User: What surface does my minibinder cover on its target, a polymerase beta nucleotidyltransferase domain-containing protein from Pseudonocardiales?

Target: MAARRKLVTVTPAELRERLSMEPAAAALRLAVLHGSRARADAAEGSDWDIGVLADDSPDLPALSATLTEILGTDEVDVVDLSRTSALLRYRAARDGIPLLERSPAEFQRFQLEAVQFWCDTESVIRSAHDDVLAALG

Starting binder: SRPLRDFRRFLNGELSFEEMKEIIRSIAGEPVSLDELVEIVLGGVDLIVEVSSLDPSMREPGVEMLRHYIDATAEANGFSVEEVLRLARQ

Structure prediction before any mutation:
């Protein structure tokens, strides 16, 4: 039931604190807020974009359910950063706000790796974007 | 946005081709501005690139499905598909 309906917007700092208490997050190495809410340019209805890393496959349904409960909205998108594209990892590294780090510097390590991977693949990714756009007609 | 969340599910194999077509049929009549449609198109292109970098076999189905969405939505809202694509390329 919607006791949290009085909360119009959860801040990243508040999300960080509440997520750190959740059993669903216990196995994570890293959780990162990315996208428009990390850039502080989101409208109220914008998705909450959360990227995660774990040693094993993270339980994305459980994390999504937990985040829905904390945030009071089902506009939540949880992705496994170890299985996403170079572009998404780069954007998460560039704009992201770490919500949970299992050890110091987990986010910094992610950033360095994501930037290096992007630099290695950027020209191919940009060409793919243009090719897909052209293929639409 | 809701079209892009469903499209991501399609690209990830969580929705069949027919399920995604049915979703498109159900939402294509909803009012959308030209600027919003262009933004959805660009978001869809980003998703295709993202998913096809991991599974190249989804590129062609993704392009076909995104084109289907554009055709249906532009027709329902009275936009030229050619103009939508021209704006997306800017």
């Amino acid at each position: 039931m919607a006791a949290r309906r009085k909360l119009v917007t959860v801040t990243p700092a508040e999300l960080r604190e509440r997520l750190s208490m959740e059993p669903a997050a216990a196995a994570l190495r890293l959780a990162v807020l990315h996208g428009s809410r990390a850039r502080a340019d989101a409208a109220e209805g914008s998705d909450w974009d959360i990227g995660v890393l774990a040693d094993d496959s993270p339980d994305l349904p459980a994390l999504s359910a937990t985040l829905t409960e904390i945030l009071g909205t089902d506009e939540v998108d949880v992705v496994d950063l170890s299985r996403t594209s170079a572009l998404l990892r780069y954007r998460a590294a560039r704009d992201g706000i770490p919500l949970l780090e299992r050890s110091p510097a987990e986010f910094q390590r992610f950033q360095l790796e994501a930037v290096q991977f992007w630099c290695d693949t950027e020209s191919v990714i940009r060409s793919a974007h243009d090719d897909v756009l052209a293929a639409l007609g | 946005s809701r079209p892009l969340r469903d499209f991501r599910r399609f690209l990830n194999g969580e929705l069949s081709f027919e399920e995604m077509k049915e979703i498109i049929r159900s939402i294509a009549g909803e009012p959308v501005s030209l600027d919003e449609l262009v933004e959805i198109v660009l978001g869809g292109v980003d998703l295709i690139v993202e998913v096809s970098s991991l599974d190249p076999s989804m590129r062609e189905p993704g392009v076909e499905m995104l084109r289907h969405y554009i055709d249906a939505t532009a027709e329902a809202n009275g936009f030229s598909v050619e103009e939508v694509l021209r704006l997306a390329r800017q």

Advisor: Mainly the target's largely nonpolar C-terminal helix, including His129, Val132, Leu133 and Leu136, which lies against binder helices 3 to 5. Binder helix 1 reaches an acidic patch at the target's Asp47 and Glu75. All structures and binding effects here are computed, not measured.

User: What do R8Y and R89F do together?

Advisor: The binder's Arg8, in helix 1, grazes target Val79, while Arg89, in helix 5, rests on target Leu133 and hydrogen-bonds to its backbone and that of Gly137. The pair ranks lower than the start. No reliable pose emerges, and neither mutation can be singled out.

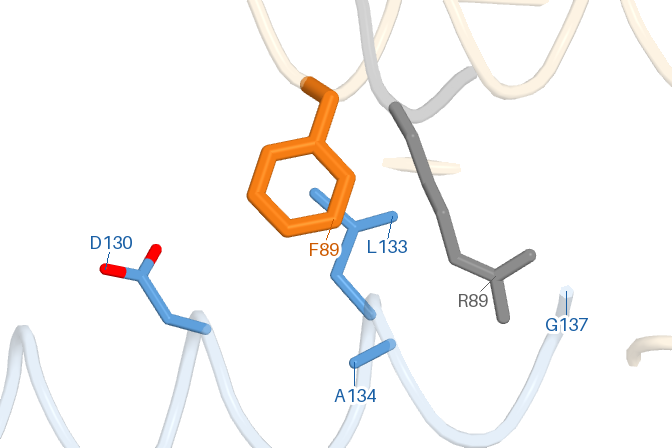
R89F near target Leu133 and Gly137, with the old side chain gray, the new one orange and target residues blue. Each close-up shows one of several predicted models, with close polar atoms joined by dashes; the description keeps to bonds found in a majority of the models.

User: And R8V alone?

Advisor: This replaces the same arginine beside target Val79, and it is predicted to bind worse. The pose is uncertain, but a positive charge may matter so near the acidic patch.

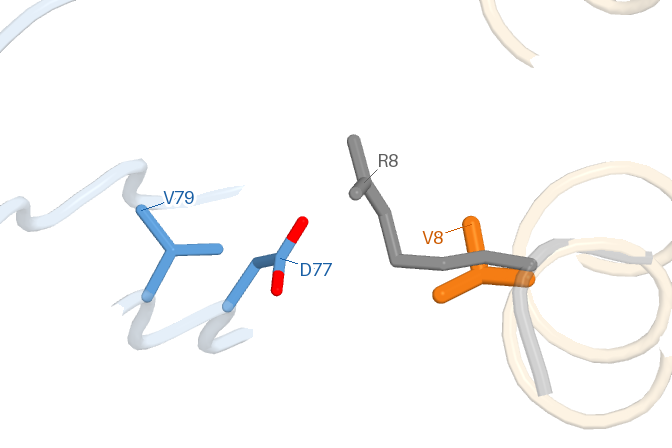
R8V laid onto the earlier pose, near target Asp77 and Val79.

User: How about R8I with R67H?

Advisor: Besides Arg8, this changes Arg67 in helix 4, which leans on target Leu136. The variant ranks lower, with no dependable structure to explain why.

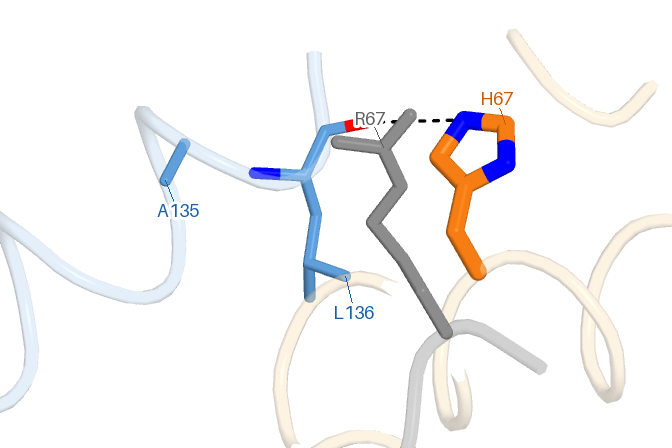
R67H near target Ala135 and Leu136.

User: What about R67W with R89I?

Advisor: These arginines meet the end of the target helix, at Leu136 and at Leu133 and Gly137 respectively. Predicted binding is worse, and the pose is too uncertain to interpret. The start remains the working design.

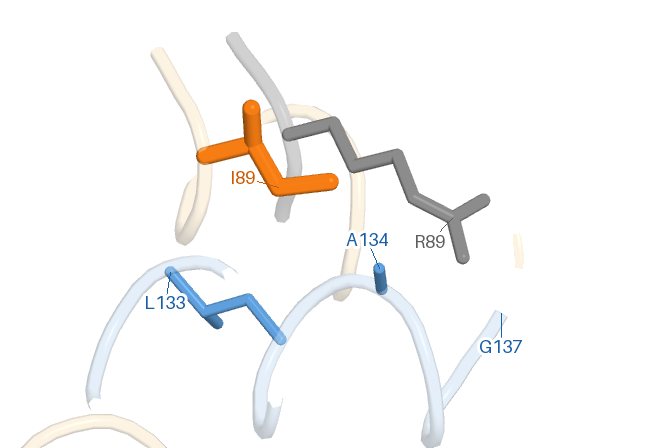
R89I near target Leu133, Ala134 and Gly137.

User: What happens with R59Y and E60A?

Advisor: In helix 4, Arg59 brushes target Ala128, Asp131, Val132 and Ala135, while Glu60 has no lasting contact. This trial ranks higher and becomes the working design. Tyr59 settles against target Val132, Ala60 stays unengaged, and binder Arg67 loses its packing. An aromatic ring plausibly suits this nonpolar spot, though either mutation could contribute.

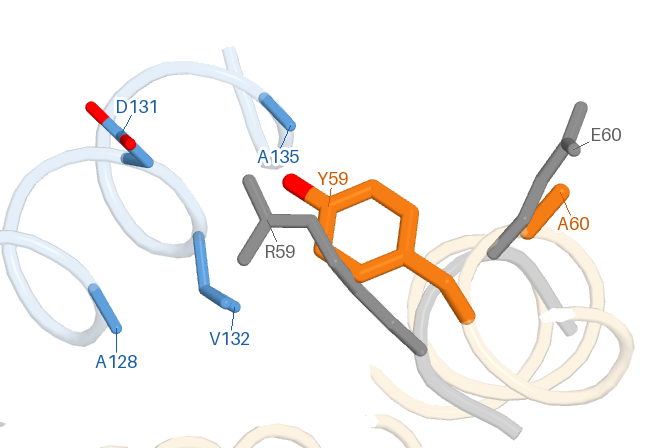
R59Y and E60A with target Ala128, Asp131, Val132 and Ala135.

User: And D6F?

Advisor: Asp6, in helix 1, makes no consistent target contact. The mutant is predicted to bind better, so D6F is carried forward. Phe6 makes none either, leaving the gain unexplained by contacts.

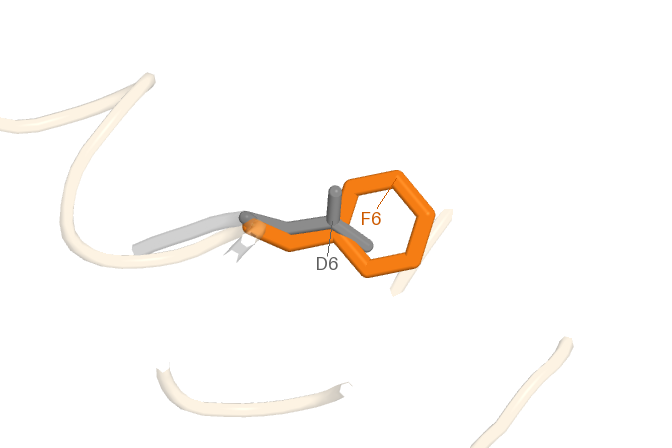
D6F, with no target residue close enough to draw.

User: What does E50N do?

Advisor: Glu50, in helix 3, lies against the target loop at Thr84 and Ser85, hydrogen-bonding to the latter's backbone. The variant ranks far higher, and E50N joins the working design. Asn50 still touches target Ser85 but bonds to the backbone of target Arg83. A shorter, neutral amide that can donate a hydrogen bond probably fits this loop better.

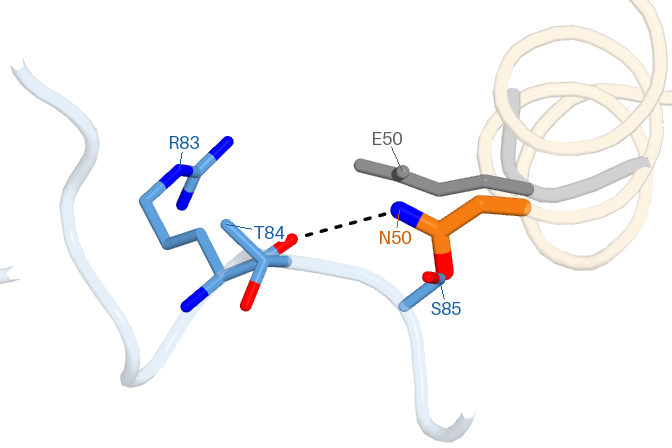
E50N beside target Arg83, Thr84 and Ser85.

User: How does A88Y fare?

Advisor: Ala88, in helix 5, only skims target Leu133. The mutation ranks lower than the working design. Tyr88 packs against that leucine and hydrogen-bonds to target His129, but binder Asn50 loses its backbone bond and binder Leu85 leaves target Leu136. Accommodating the ring may shift the binder.

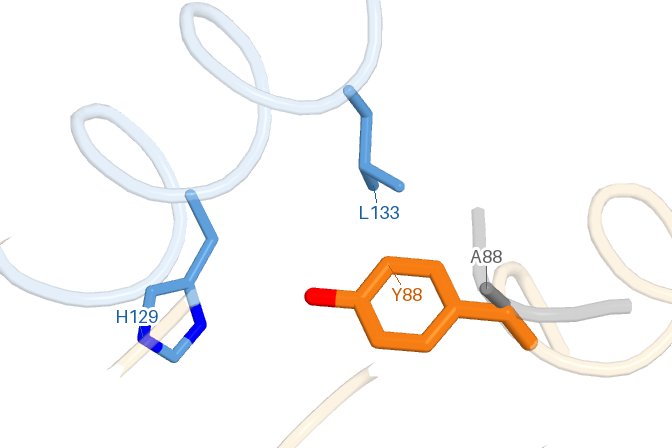
A88Y near target His129 and Leu133, with the old binder laid onto the new pose.

User: And G13K with F79K?

Advisor: Gly13 and Phe79 sit in binder loops with no regular target partner. Together the mutations are predicted to bind worse. Neither lysine engages the target, and binder Asn50 loses its loop contacts, suggesting an indirect effect.

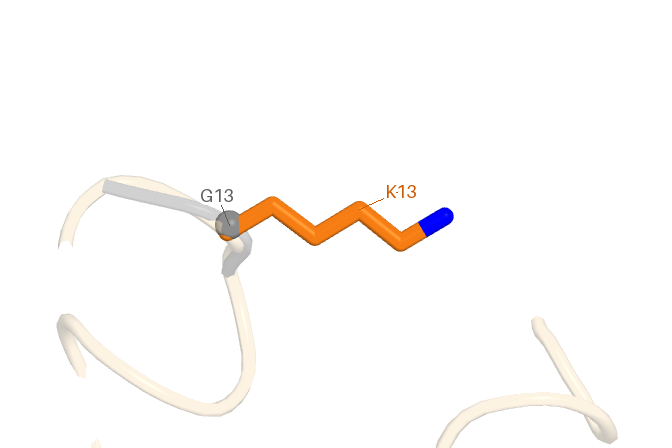
G13K, with the old binder laid onto the new pose and no target residue close enough to draw.

User: What about S1R?

Advisor: The binder's Ser1 hydrogen-bonds through its backbone to target Asp47. The ranking is about the same, so serine stays. Arg1 makes the same bond, which presumably depends little on the side chain.

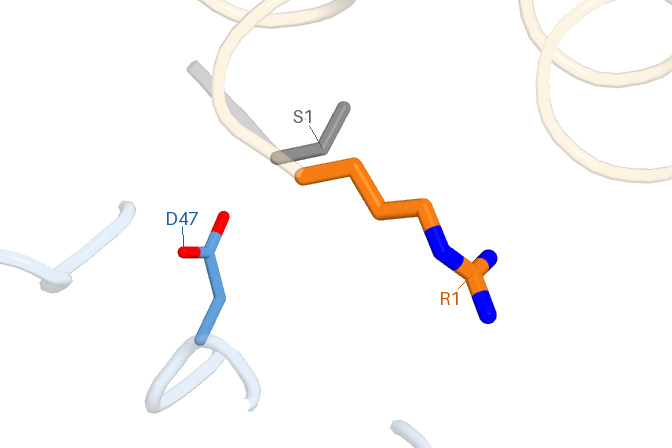
S1R beside target Asp47.

User: What does L85D do?

Advisor: Leu85, in helix 5, covers target Leu136 and Gly137. This variant is predicted to bind far worse. Asp85 finds no stable partner, and the binder adopts a different pose. Losing a nonpolar contact may, in this sequence, tip it toward another placement.

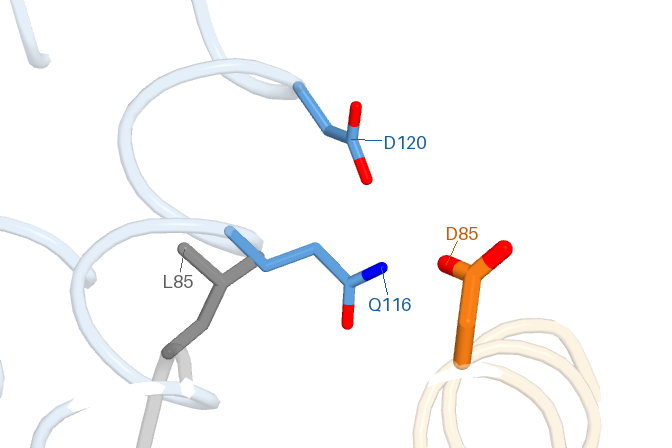
L85D with target Gln116 and Asp120, the old binder laid onto the new pose.

User: And D46N?

Advisor: In the working design, Asp46 of helix 3 hydrogen-bonds to target Ser85 and His129 and packs against Leu87 and His129. The mutant ranks far lower. Asn46 retains only the His129 packing, and binder Asn50 loses its backbone bond. The carboxylate, with two accepting oxygens, seems to hold a network that the similarly sized amide cannot.

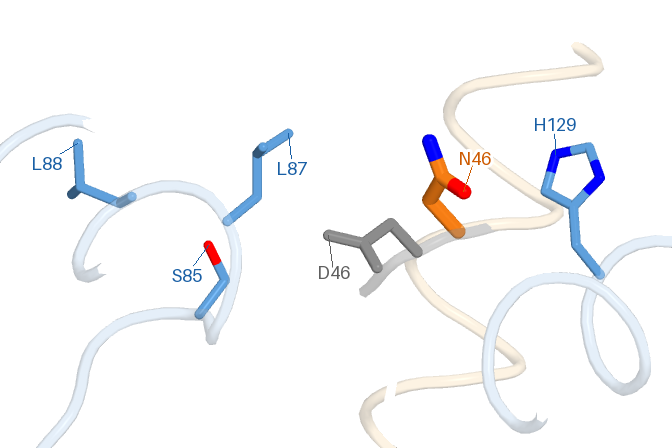
D46N among target Ser85, Leu87, Leu88 and His129.

User: What if R2K accompanies L85D?

Advisor: Arg2, in helix 1, forms a salt bridge with target Glu75, and Leu85 covers target Leu136 and Gly137. The pair ranks about level with the working design and is not kept. Asp85 remains unengaged, while Lys2 preserves the bridge and adds hydrogen bonds to target Gly45 and Asp47. Binder Ser33 and Glu36 also reach target Asp41 and Arg39. These gains may offset the losses, so the cost of L85D appears to depend on context.

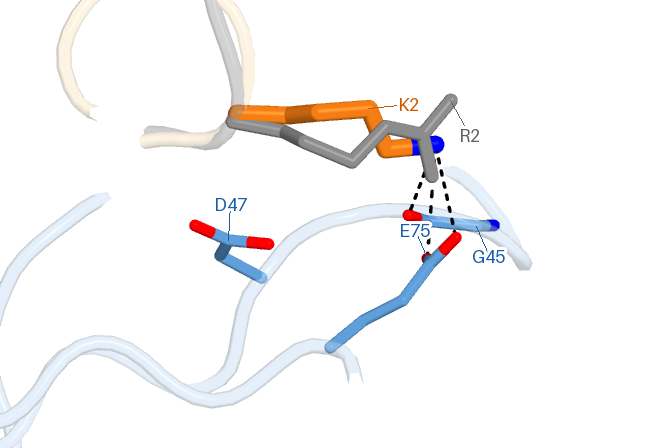
R2K near target Gly45, Asp47 and Glu75, with the old binder laid onto the new pose.

User: How about N50G?

Advisor: Asn50 bonds to the backbone of target Arg83 and touches Ser85. With glycine, the design is predicted to bind worse. Both contacts vanish, which suggests that asparagine contributes something beyond removing the original charge.

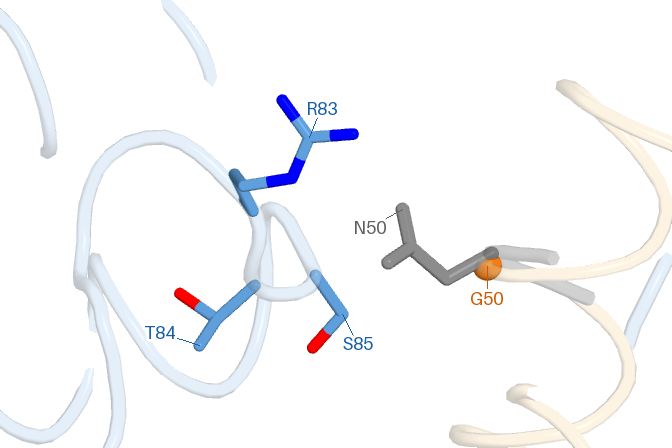
N50G beside target Arg83, Thr84 and Ser85.

User: And R5E?

Advisor: Arg5, in helix 1, forms salt bridges with target Asp47 and Glu75 and lies against Asp77. The charge reversal ranks far lower. Glu5 loses both bridges and sits near Asp77, where repulsion is likely, and binder Asn50 lets go of the target loop.

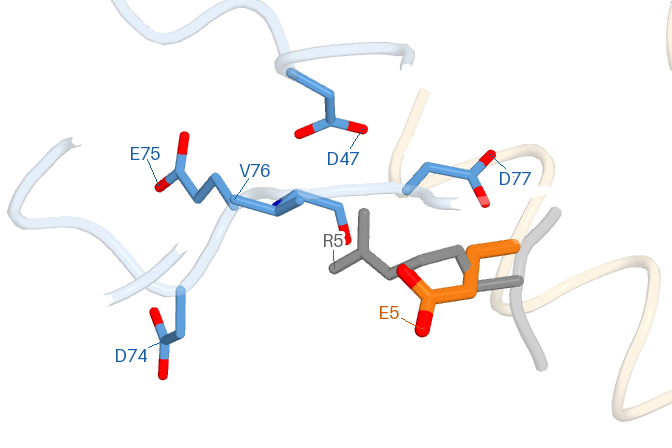
R5E near target Asp47, Glu75 and Asp77.

User: What do R2H and V45E do?

Advisor: Arg2 pairs with target Glu75, and Val45, in helix 3, nestles against target His129, Val132 and Leu133. Predicted binding is far worse. His2 loses the salt bridge, while Glu45 keeps its neighbours and hydrogen-bonds to His129. Burying a charge there is probably costly, but this trial cannot separate the two effects.

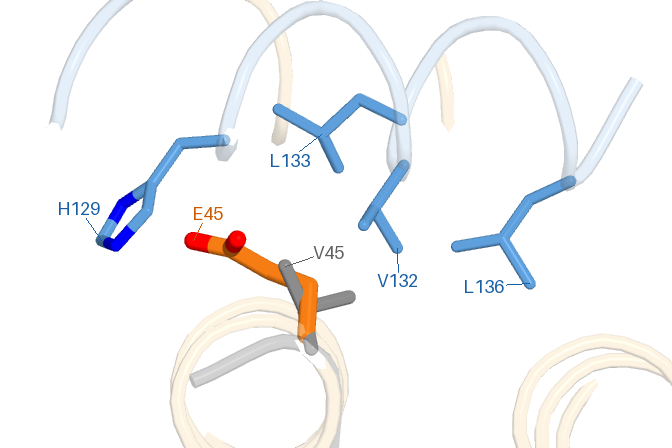
V45E against target His129, Val132, Leu133 and Leu136.

User: What about V45I?

Advisor: This adds one carbon where Val45 meets target His129, Val132 and Leu133. The ranking hardly changes, and valine stays. Ile45 also reaches target Leu136, but binder Arg89 loses its hydrogen bond to target Leu133, perhaps an even trade.

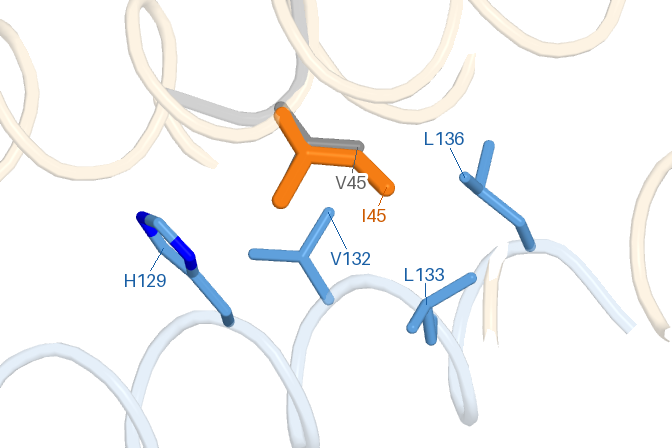
V45I against target His129, Val132, Leu133 and Leu136.

User: And V45L?

Advisor: Against that same patch, leucine branches farther from the backbone than Val45 does. It ranks lower. Leu45 keeps valine's partners, but binder Val49 loses target His129 and binder Asn50 loses its backbone bond, despite new contacts elsewhere. Since isoleucine is tolerated, shape probably matters more than size.

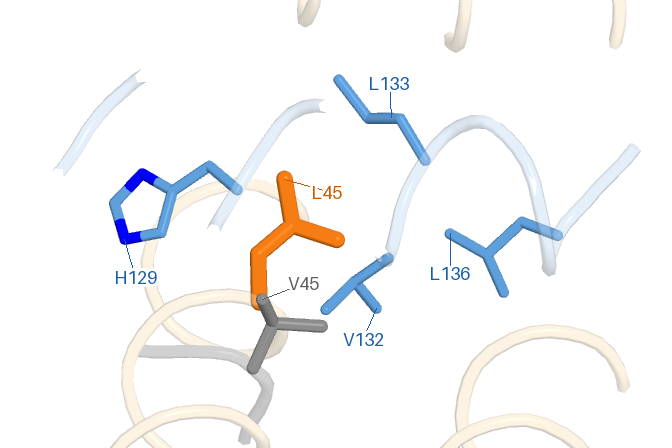
V45L against target His129, Val132, Leu133 and Leu136.

User: How do R2N and L42V fare?

Advisor: Arg2 bridges to target Glu75, and Leu42, in helix 3, lightly touches target Leu133. The combination is predicted to bind worse. Asn2 trades the bridge for hydrogen bonds to target Asp47 and Asp49, Val42 grazes target Leu87, Arg91 and His129, and binder Asn50 loses its contacts. The missing charge may matter, though neither mutation is isolated.

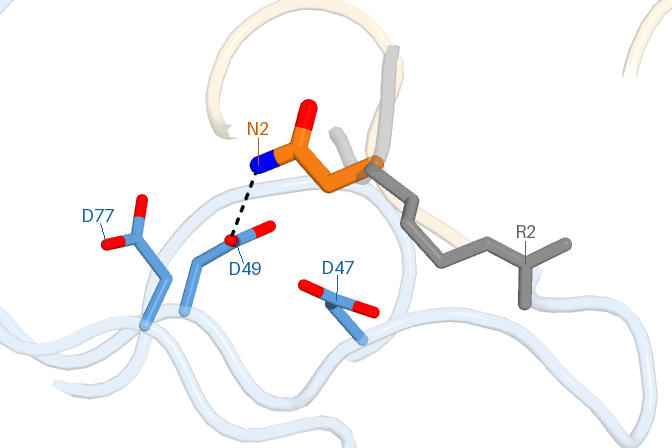
R2N near target Asp47, Asp49 and Asp77, with the old binder laid onto the new pose.

User: Which design is best overall?

Advisor: The one carrying D6F, E50N, R59Y and E60A. It is predicted to bind far better than the start, with a confidently modelled interface.

Final binder: SRPLRFFRRFLNGELSFEEMKEIIRSIAGEPVSLDELVEIVLGGVDLIVNVSSLDPSMYAPGVEMLRHYIDATAEANGFSVEEVLRLARQ

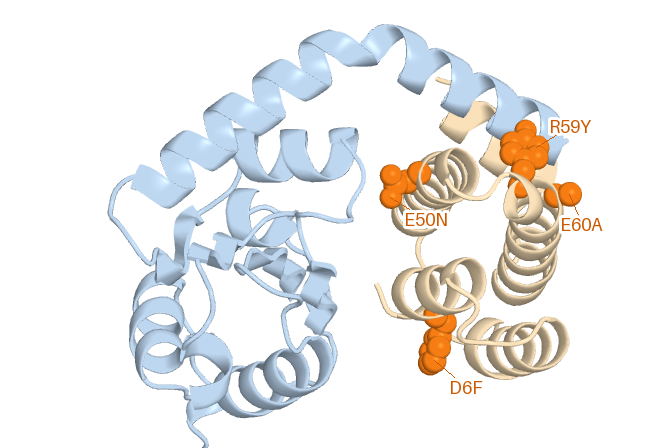
The whole final complex, with the target pale blue, the binder pale orange and side chains that differ from the start as orange spheres.

User: So what does this target want from a binder?

Advisor: The predictions favor nonpolar cover for its C-terminal helix, supplied by binder Val45, Ile48, Val49, Tyr59, Val63, Leu66, Ile70 and Leu85, with Arg67 and Arg89 hydrogen-bonding to the target backbone at the helix end. Position 45 suits a beta-branched side chain, valine or isoleucine.

At the target loop from Arg83 to Ser85, they favor specific polar groups: the carboxylate of binder Asp46, which also holds target His129, and the amide of binder Asn50. At the acidic patch they favor positive charge, with binder Arg2, Arg5 and Arg8 forming salt bridges across target Asp47, Glu75 and Asp77. Binder Phe6 is also favored, for no reason the contacts show.

They argue against an acid at binder position 5, valine at 8, leucine at 45, asparagine at 46, glycine or glutamate at 50, tyrosine at 88, and an uncompensated aspartate at 85.